Questions and Answers on an Antibody Fv Against a DUF551 Domain-Containing Protein

The target is a DUF551 domain-containing protein from Morganellaceae, and the sequence shown may be only one domain of it. The binder is an antibody Fv, with a heavy chain (HC) and a light chain (LC). Residues are numbered sequentially along each chain as shown.

Target sequence: MMDRLTPLGTPIKWTNVKDGLPEIDTPVLVLSNGFQKIGFYYPENEDDKTTFINDEHLWEVLTEVTHWMYLPDYPDDMEQES

Starting design: VH: QVQLQQSGAELVKPGASVKLSCKASGYTFTWHYIYWVKQRPGQGLEWIGEIYPQIGTTNFNEKFKSKATLTVDKSSSTAYMQLSSLTSEDSAVYYCTRISPRNYWGQGTLVTVSA VL: DIQMTQSPASLSVSVGETVTITCRASENIDDFLAWYQQKQGKSPQLLVYAASRLYDGVPSRFSGSGSGTQYSLKINSLQSEDFGSYYCQHVYSKPFTFGGGTKLEIK

Modelled complex:
């Protein structure tokens, strides 16, 4: 199986929730019912591997999450606007 | 473990400004919104606004847009709220909070505006 | 802005009773509703989010329900530590407004 790469050589790789889960306070890209969202892993119990909280709409629960990946860091050359 | 430690009580005169602080510890400060909430004595809660520390973007309740300025210092994991042109209506307890994904509140800062 | 009308404003009840507190939103908030408890002299603490989901560590005697514009917080078998003030808040659209609060006093 061959991983696809971004133009900068970084692998584009989804993690299946069955194979591993992110830390609970880490924002991640998720696949929720086929849609890409940014969320936090938020299990309802120790066996729950698929419930996340949407980062972009407070308290929206993302169920049926199947895959996740870490977000890239923000670019070093960003300037904060006031 | 996660803590939001707010600065101490302020006694200030009408027309002055005050800058309140909220120091975060126990989590990655730049990954989570900080919200600010006002509570006047004997009254309910009002949402003032939010800041996303990574990039410093803010959103405000229109009622507070000309009253409050929100900033962060990423190197010290500290959020700030400056209140300007103080009046007696600004006398309140002010909270900072990280609402999501897990809920944490600062202990509140009492601001008293007195002639 | 979406207005939150919370009732009752205050309530005196005995330990062991069941309490229901209600919130009405001026427009549909699609279950984007939180409930907080505030004990005297303390910060608010989250009890319920997404209208009906119990926050971690909150006793199961608390429950949230409702949809659309009508929401309720229920406390079964009230305990002495449950006295304080309760607030709803919508998080559907900014600004995120709170209800006026309910002061719960224990007889």
């Amino acid at each position: 199986m061959m991983d696809r790469l971004t133009p900068l050589g970084t692998p584009i790789k989804w993690t299946n929730v069955k194979d591993g889960l992110p830390e609970i306070d880490t924002p991640v890209l998720v696949l929720s019912n086929g849609f890409q969202k940014i969320g936090f892993y938020y299990p309802e119990n120790e066996d729950d591997k698929t419930t996340f909280i949407n980062d972009e709409h407070l308290w929206e629960v993302l169920t049926e999450v199947t895959h996740w990946m870490y977000l890239p860091d923000y670019p070093d050359d960003m300037e904060q606007e006031s | 473990q996660v803590q939001l430690q707010q600065s101490g009580a302020e006694l200030v005169k009408p027309g002055a400004s005050v800058k309140l602080s909220c120091k975060a510890s126990g989590y990655t400060f730049t990954w989570h919104y900080i919200y600010w909430v006002k509570q006047r004595p004997g009254q309910g809660l009002e949402w003032i606004g939010e800041i996303y520390p990574q990039i410093g973007t803010t959103n405000f309740n229109e009622k507070f847009k000309s009253k409050a300025t929100l900033t962060v210092d990423k190197s010290s994991s500290t959020a700030y709220m400056q209140l300007s042109s103080l009046t007696s209506e600004d006398s309140a307890v002010y909270y900072c909070t990280r609402i999501s994904p897990r809920n944490y509140w600062g202990q509140g800062t009492l601001v008293t505006v007195s002639a | 802005d979406i207005q939150m009308t919370q009732s009752p404003a205050s309530l005196s009840v005995s330990v062991g009773e069941t309490v229901t507190i209600t919130c009405r939103a001026s427009e549909n908030i699609d279950d984007f509703l939180a409930w907080y408890q505030q004990k005297q002299g303390k910060s608010p603490q989250l009890l319920v989010y997404a209208a009906s989901r119990l926050y971690d560590g909150v006793p199961s005697r608390f429950s949230g329900s409702g949809s659309g514009t009508q929401y309720s917080l229920k406390i079964n078998s009230l305990q002495s530590e449950d006295f304080g003030s309760y607030y709803c808040q919508h998080v559907y659209s900014k600004p995120f407004t709170f209800g006026g609060g309910t002061k719960l006093e224990i007889k």

The site on the target mixes strand residues (Phe40, Ile53, Asn54) with loops that carry Asp25, Pro27, Tyr42, Glu44, Asp55, His57, Leu58, Trp59 and Tyr74. It is greasy in the middle, around Leu58 and Trp59, with acidic residues about it. In the starting model, HC Arg98 forms a salt bridge with the target's Asp25, and LC Arg53 forms one with its Glu44.

Structures and outcomes alike are computed, not measured at the bench. Each round alters the working design, which is replaced only when a variant is predicted to be better.

Problem: Round 1 pairs HC I55Y, in CDR-H2, with LC Y49T, in the framework. Does the pair give the binder better affinity for the target than the working design has?

Solution: No, the predicted affinity is poorer, and neither change is kept. HC Ile55 rests on the target's Tyr74, and Tyr55 adds Met78. LC Tyr49 covers the target's Tyr42 and Trp59, while Thr49 reaches only Trp59. The smaller side chain at LC 49 probably costs contact, though the pair cannot show which change matters more.

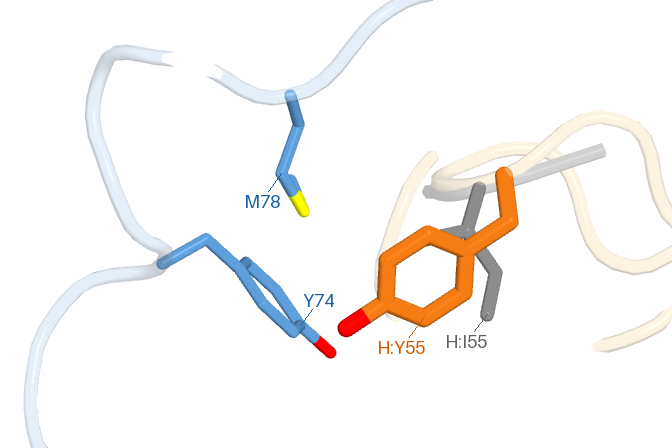
HC I55Y, with the old side chain in gray, the new one in orange and the target's Tyr74 and Met78 in blue. Only one of the repeated predictions is pictured each time, with dashes for its possible hydrogen bonds; some don't hold up in repeat predictions, and the text doesn't count them.

Problem: Round 2 makes one change, LC V91I, in CDR-L3. Would this variant bind the target less well than the working design?

Solution: Yes, it is predicted to bind less well, so Val91 stays. Both Val91 and Ile91 touch the target's Leu58 and Trp59, so the direct contacts look alike. Nearby, HC Ile99 loses its contact with Leu58. Perhaps the larger side chain is a tight fit here.

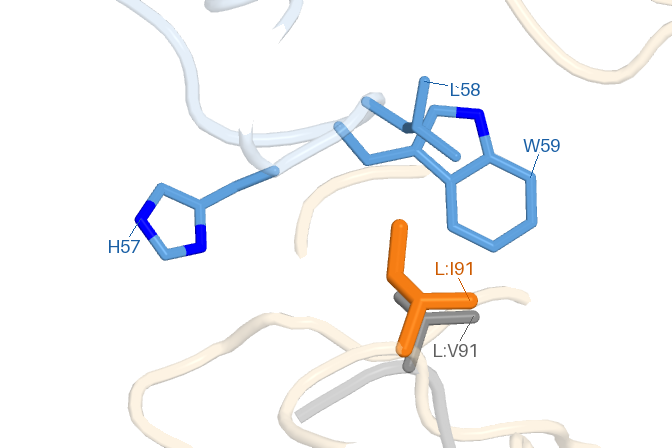
LC V91I beside the target's His57, Leu58 and Trp59.

Problem: Round 3 combines HC I55F, in CDR-H2, with LC Y49I, in the framework. Statement: the pair would impair recognition of the target. True?

Solution: Not true; predicted recognition stays about steady, and the working design is left as it was. HC Phe55 keeps the target's Tyr74 and adds Met78. LC Ile49 still touches Tyr42 and Trp59, as Tyr49 does. A fairly large, greasy side chain seems able to stand in for tyrosine at LC 49, with the caution that two changes are tested at once.

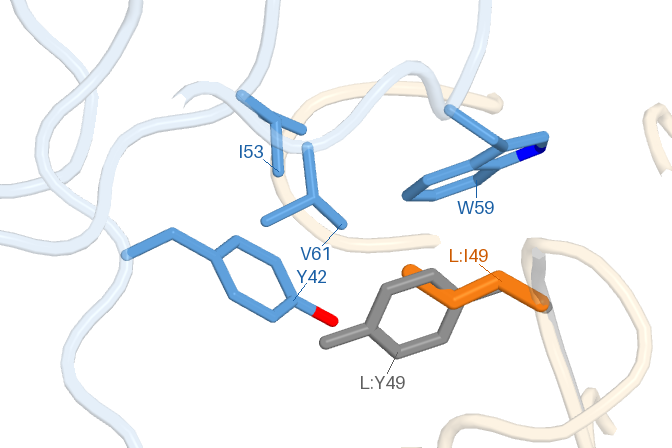
LC Y49I beside the target's Tyr42, Ile53, Trp59 and Val61.

Problem: Round 4 joins HC P101I, in CDR-H3, to LC V91E, in CDR-L3. Does the pair give better affinity for the target than the working design has?

Solution: No, the predicted affinity is poorer, and both changes are dropped. HC Pro101 lies against the target's Asp25, Phe40 and Tyr42; Ile101 keeps the last two and swaps Asp25 for Ile53. LC Glu91 still touches Leu58 and Trp59. A charged side chain is likely a poor match for those greasy neighbors, but the blame cannot be divided between the two changes.

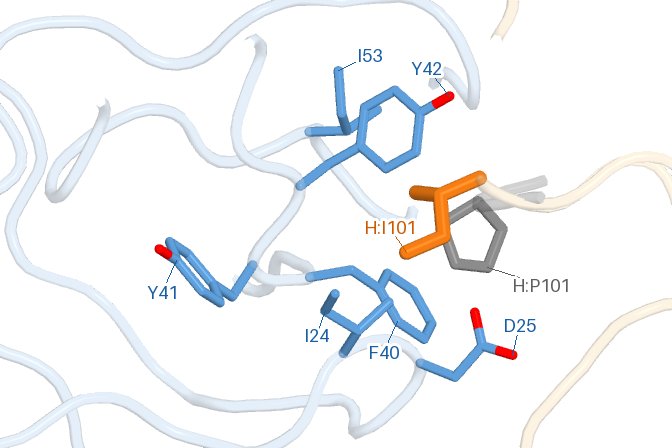
HC P101I beside the target's Ile24, Asp25, Phe40, Tyr41, Tyr42 and Ile53.

Problem: Round 5 returns to the same CDR-H3 position with HC P101W alone. Would this variant bind the target less well than the working design?

Solution: Yes, far less well by prediction, and Pro101 is retained. Trp101 holds on to the target's Tyr42 but gives up Asp25 and Phe40, touching Ile24 and Pro43 instead. The likely reason is size: tryptophan is much bulkier than the compact proline it replaces.

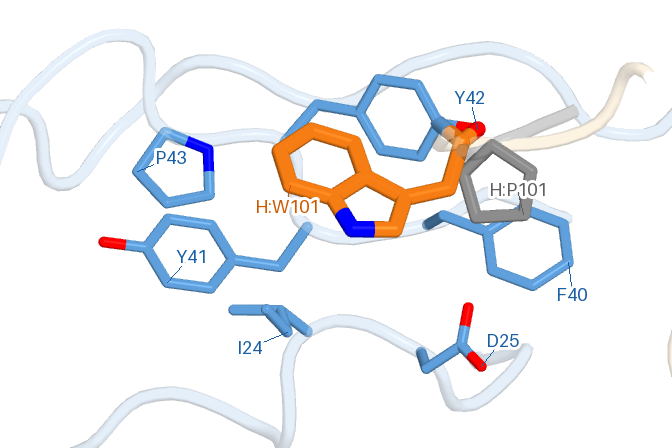
HC P101W beside the target's Ile24, Asp25, Phe40, Tyr41, Tyr42 and Pro43.

Problem: Round 6 pairs HC W31D, in CDR-H1, with LC Y92S, in CDR-L3. Statement: the pair would impair recognition of the target. True?

Solution: Not true; recognition is predicted to improve, and both changes enter the working design. HC Trp31 touches the target's Thr26 and Pro27, and Asp31 keeps only Pro27. At LC 92 the link to the target is a hydrogen bond from the binder's own backbone to His57, and it survives the change. The large aromatic side chains therefore seem dispensable, although the gain belongs to the pair.

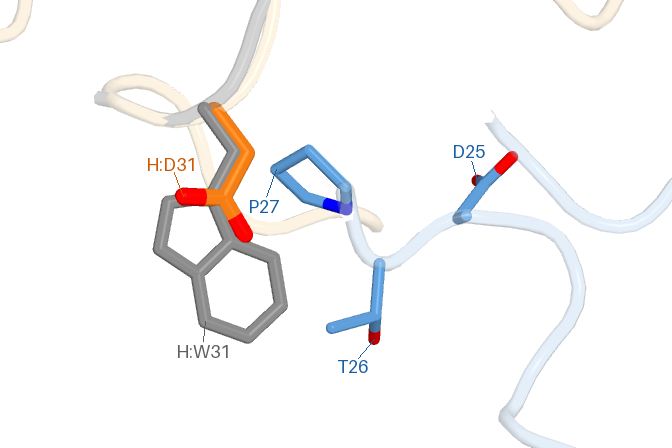
HC W31D beside the target's Asp25, Thr26 and Pro27.

Problem: Round 7 makes two changes in CDR-L3, LC V91S and LC F96L. Do they give better affinity for the target than the working design has?

Solution: Yes, the predicted affinity is better, and both are carried forward. Ser91 gives up Val91's contact with the target's Trp59 but keeps Leu58. It also gains two hydrogen bonds, one from its backbone to His57 and one from its side chain to the backbone of Leu58. Leu96 only grazes Leu58, where Phe96 rests on it firmly. The small hydroxyl at 91 is a plausible source of the gain, but the pair does not prove it.

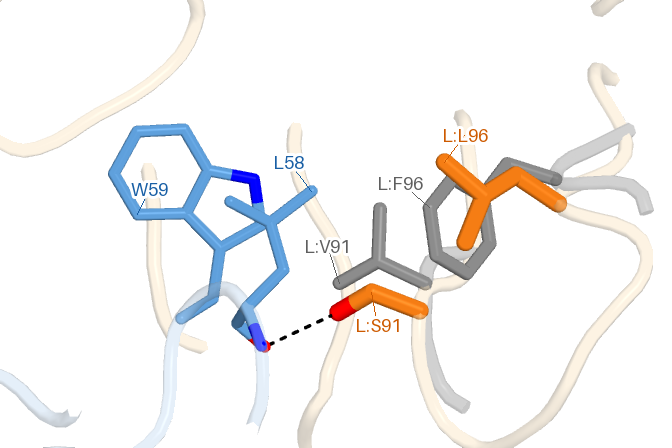
LC V91S and LC F96L beside the target's Leu58 and Trp59.

Problem: Round 8 tests LC F32G, in CDR-L1. Would this variant bind the target less well than the working design?

Solution: Yes, it is predicted to bind less well, and Phe32 stays. Phe32 touches the target's His57, Trp59 and Glu60, while Gly32 makes no lasting contact with the target. Glycine has no side chain to replace the lost aromatic surface, which probably explains the result.

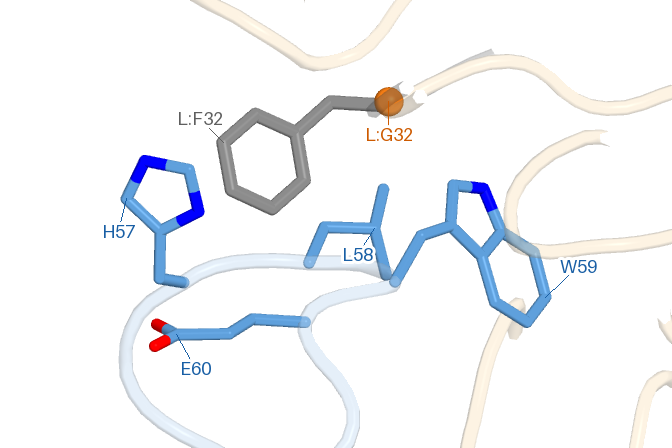
LC F32G beside the target's His57, Leu58, Trp59 and Glu60.

Problem: Round 9 couples HC H32R, in CDR-H1, with HC P101F, in CDR-H3. Statement: the pair would impair recognition of the target. True?

Solution: True; recognition is predicted to be badly impaired, and neither change is kept. Arg32 holds all of His32's contacts with the target's Asp25 and Phe40 and adds a salt bridge with Asp25. Phe101 keeps Tyr42, loses Phe40, and touches Ile24 and Asp25. The added charge pairing does not rescue the design; bulk at 101 may again be the trouble, though this pair cannot isolate it.

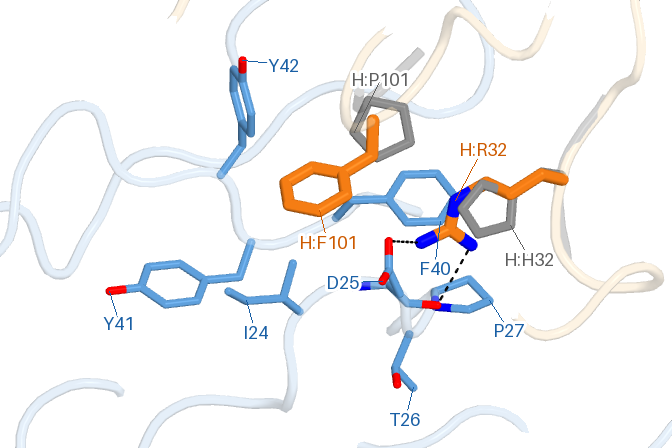
HC P101F and HC H32R beside the target's Ile24, Asp25, Thr26, Pro27, Phe40, Tyr41 and Tyr42.

Problem: Round 10 makes two changes in CDR-L3, LC S91T and LC S92M. Do they give better affinity for the target than the working design has?

Solution: No, the predicted affinity is about equal, so both serines remain. Thr91 repeats Ser91's two hydrogen bonds and its contact with the target's Leu58. Met92 keeps the backbone hydrogen bond to His57. Threonine also carries a hydroxyl, which fits with the unchanged bonding.

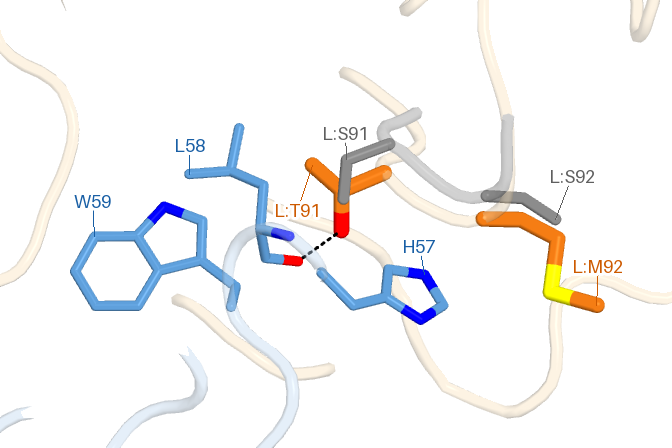
LC S91T and LC S92M beside the target's His57, Leu58 and Trp59.

Problem: Round 11 makes a single change in CDR-H3, HC S100N. Would this variant bind the target less well than the working design?

Solution: No, it is predicted to bind better, and Asn100 joins the working design. Ser100 touches the target's Trp59. Asn100 instead touches Phe40 and Leu58, and its side chain forms a hydrogen bond to the backbone of Asn54. Next to it, HC Pro101 now meets Ile24 and Asp25. A longer polar side chain with no charge appears to suit this spot.

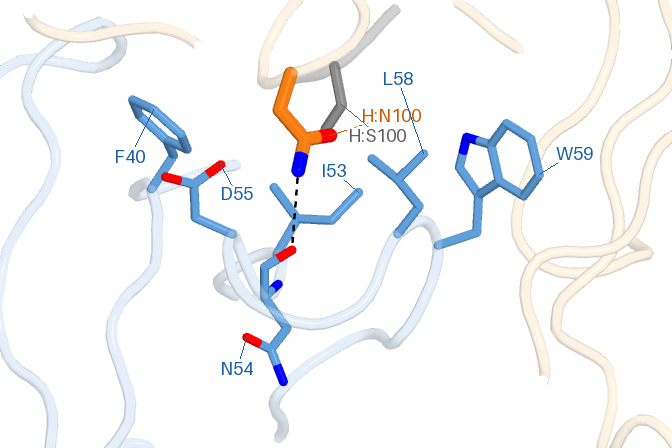
HC S100N beside the target's Phe40, Ile53, Asn54, Asp55, Leu58 and Trp59.

Problem: Round 12 pairs HC N100K, in CDR-H3, with LC Y49G, in the framework. Statement: the pair would impair recognition of the target. True?

Solution: True; recognition is predicted to be badly impaired, and the working design stands. Lys100 trades the bond to Asn54 for a hydrogen bond to the backbone of the target's Asp55 and a salt bridge with the same residue. LC Gly49, however, only brushes Leu58 and Trp59, where Tyr49 covers Tyr42, Ile53 and Trp59. The whole binder shifts, and HC His32 loses its hydrogen bond to Asp25. Losing the tyrosine's bulk probably contributes, but the share of each change is unknown.

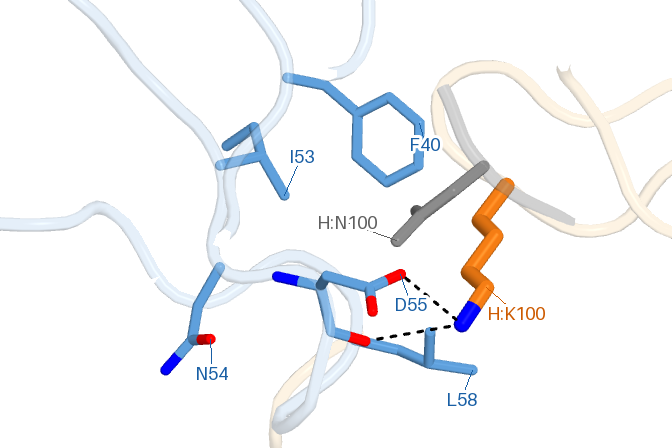
HC N100K beside the target's Phe40, Ile53, Asn54, Asp55 and Leu58.

Problem: Round 13 tests HC D31N, in CDR-H1. Does it give better affinity for the target than the working design has?

Solution: No, the predicted affinity is about equal, and Asp31 is kept. Both side chains touch the target's Pro27. The model also shows new hydrogen bonds from HC Asn100 to Asp55 and from HC Arg102 to Tyr42, yet no overall gain. The two side chains are nearly the same size, so the negative charge at 31 seems to matter little.

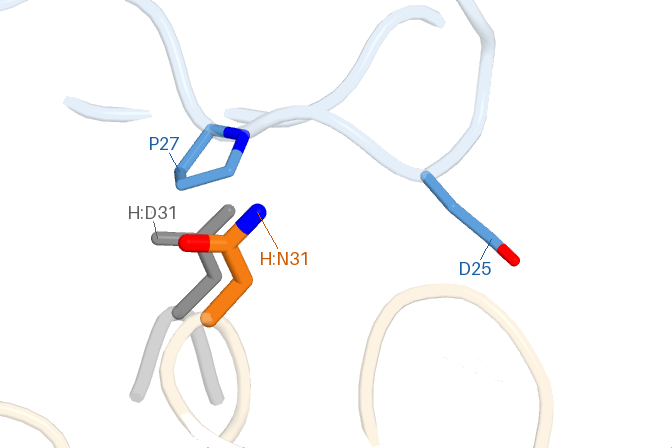
HC D31N beside the target's Asp25 and Pro27.

Problem: Round 14 combines HC Y33D, in CDR-H1, with HC Q54K, in CDR-H2. Would this variant bind the target less well than the working design?

Solution: Yes, it is predicted to bind less well, and both changes are set aside. Tyr33 has only a glancing contact with the target's Asp55, and Asp33 places a second negative charge close to it. Lys54 still rests on Tyr74, as Gln54 does. Repulsion between the two acids is the likelier cost, though the pair leaves this open.

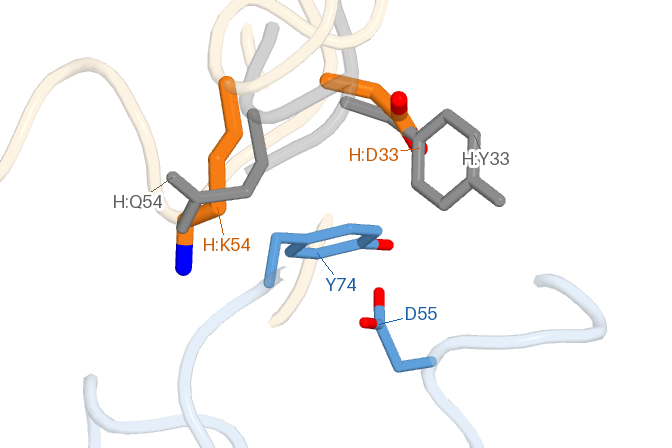
HC Q54K and HC Y33D beside the target's Asp55 and Tyr74.

Problem: Round 15 makes two changes in CDR-L3, LC S91T and LC S92Y. Statement: the pair would impair recognition of the target. True?

Solution: True; recognition is predicted to be impaired, and the serines stay. Thr91 and Tyr92 preserve every contact the serines make with the target's His57, Leu58 and Trp59. Nearby, LC Tyr49 loses Ile53 and LC Gln89 loses Trp59. These small shifts do not fully explain the result. Thr91 is also present in round 10, which holds steady, so Tyr92 is the likelier burden.

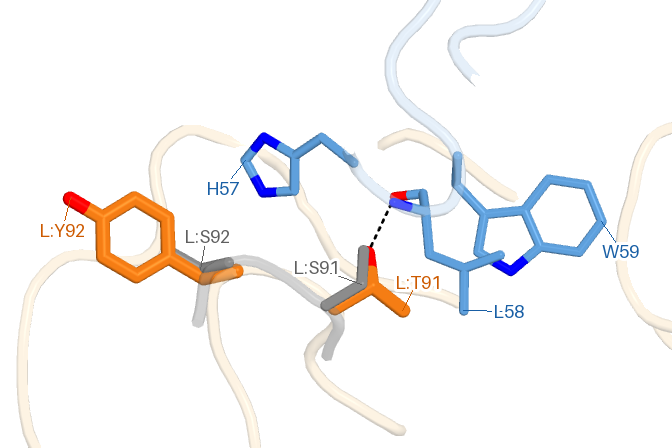
LC S91T and LC S92Y beside the target's His57, Leu58 and Trp59.

Problem: Round 16 joins HC N100D, in CDR-H3, to LC F32V, in CDR-L1. Does the pair give better affinity for the target than the working design has?

Solution: No, the predicted affinity is far poorer, and neither change is kept. Asp100 still touches the target's Phe40 and Leu58 but loses the hydrogen bond to Asn54 and sits close to the like-charged Asp55. LC Val32 keeps only Glu60, losing His57 and Trp59. Charge repulsion and lost aromatic surface may both contribute; the pair does not separate them.

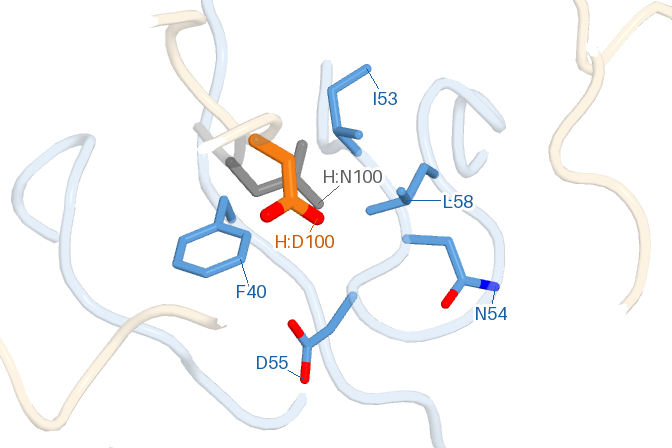
HC N100D beside the target's Phe40, Ile53, Asn54, Asp55 and Leu58.

The best design overall is therefore the one from round 11. It carries W31D and S100N in HC, and V91S, Y92S and F96L in LC, and it is predicted to bind far better than the start.

Final design: VH: QVQLQQSGAELVKPGASVKLSCKASGYTFTDHYIYWVKQRPGQGLEWIGEIYPQIGTTNFNEKFKSKATLTVDKSSSTAYMQLSSLTSEDSAVYYCTRINPRNYWGQGTLVTVSA VL: DIQMTQSPASLSVSVGETVTITCRASENIDDFLAWYQQKQGKSPQLLVYAASRLYDGVPSRFSGSGSGTQYSLKINSLQSEDFGSYYCQHSSSKPLTFGGGTKLEIK

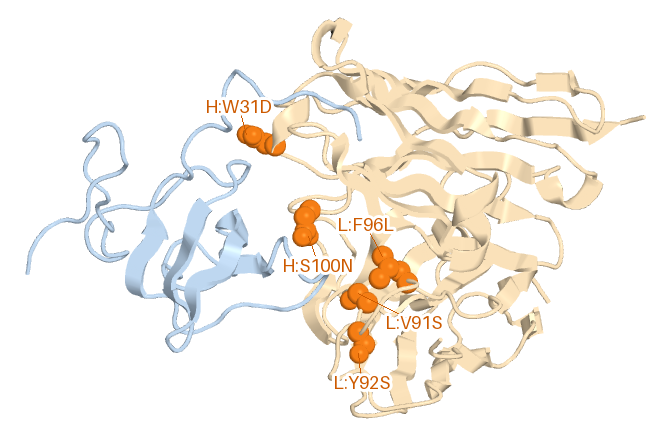
The whole final complex, with the target in pale blue, the binder in pale orange and the side chains that differ from the start as orange spheres.

What does this target want from a binder? At HC 100 the predictions favor asparagine, neutral and polar, over serine; lysine and aspartate fall far behind, though each is tested beside a second change. At HC 101 they favor compact proline and warn most clearly against tryptophan. LC 32 wants the aromatic phenylalanine for His57 and Trp59. LC 49 wants a large side chain such as tyrosine, with isoleucine perhaps tolerated.

LC 91 favors a small hydroxyl side chain, serine or possibly threonine, and isoleucine is disfavored. LC 92 works through its backbone, so serine is enough and tyrosine looks like a risk. At HC 31, aspartate and asparagine serve equally well. HC Arg98 and LC Arg53 keep their salt bridges with Asp25 and Glu44 in the final model, and neither is ever varied, so keeping them is simply prudent. Above all, the predictions advise against bulk at HC 101 and lost surface at LC 32, and, less certainly, against new negative charge near the target's Asp55.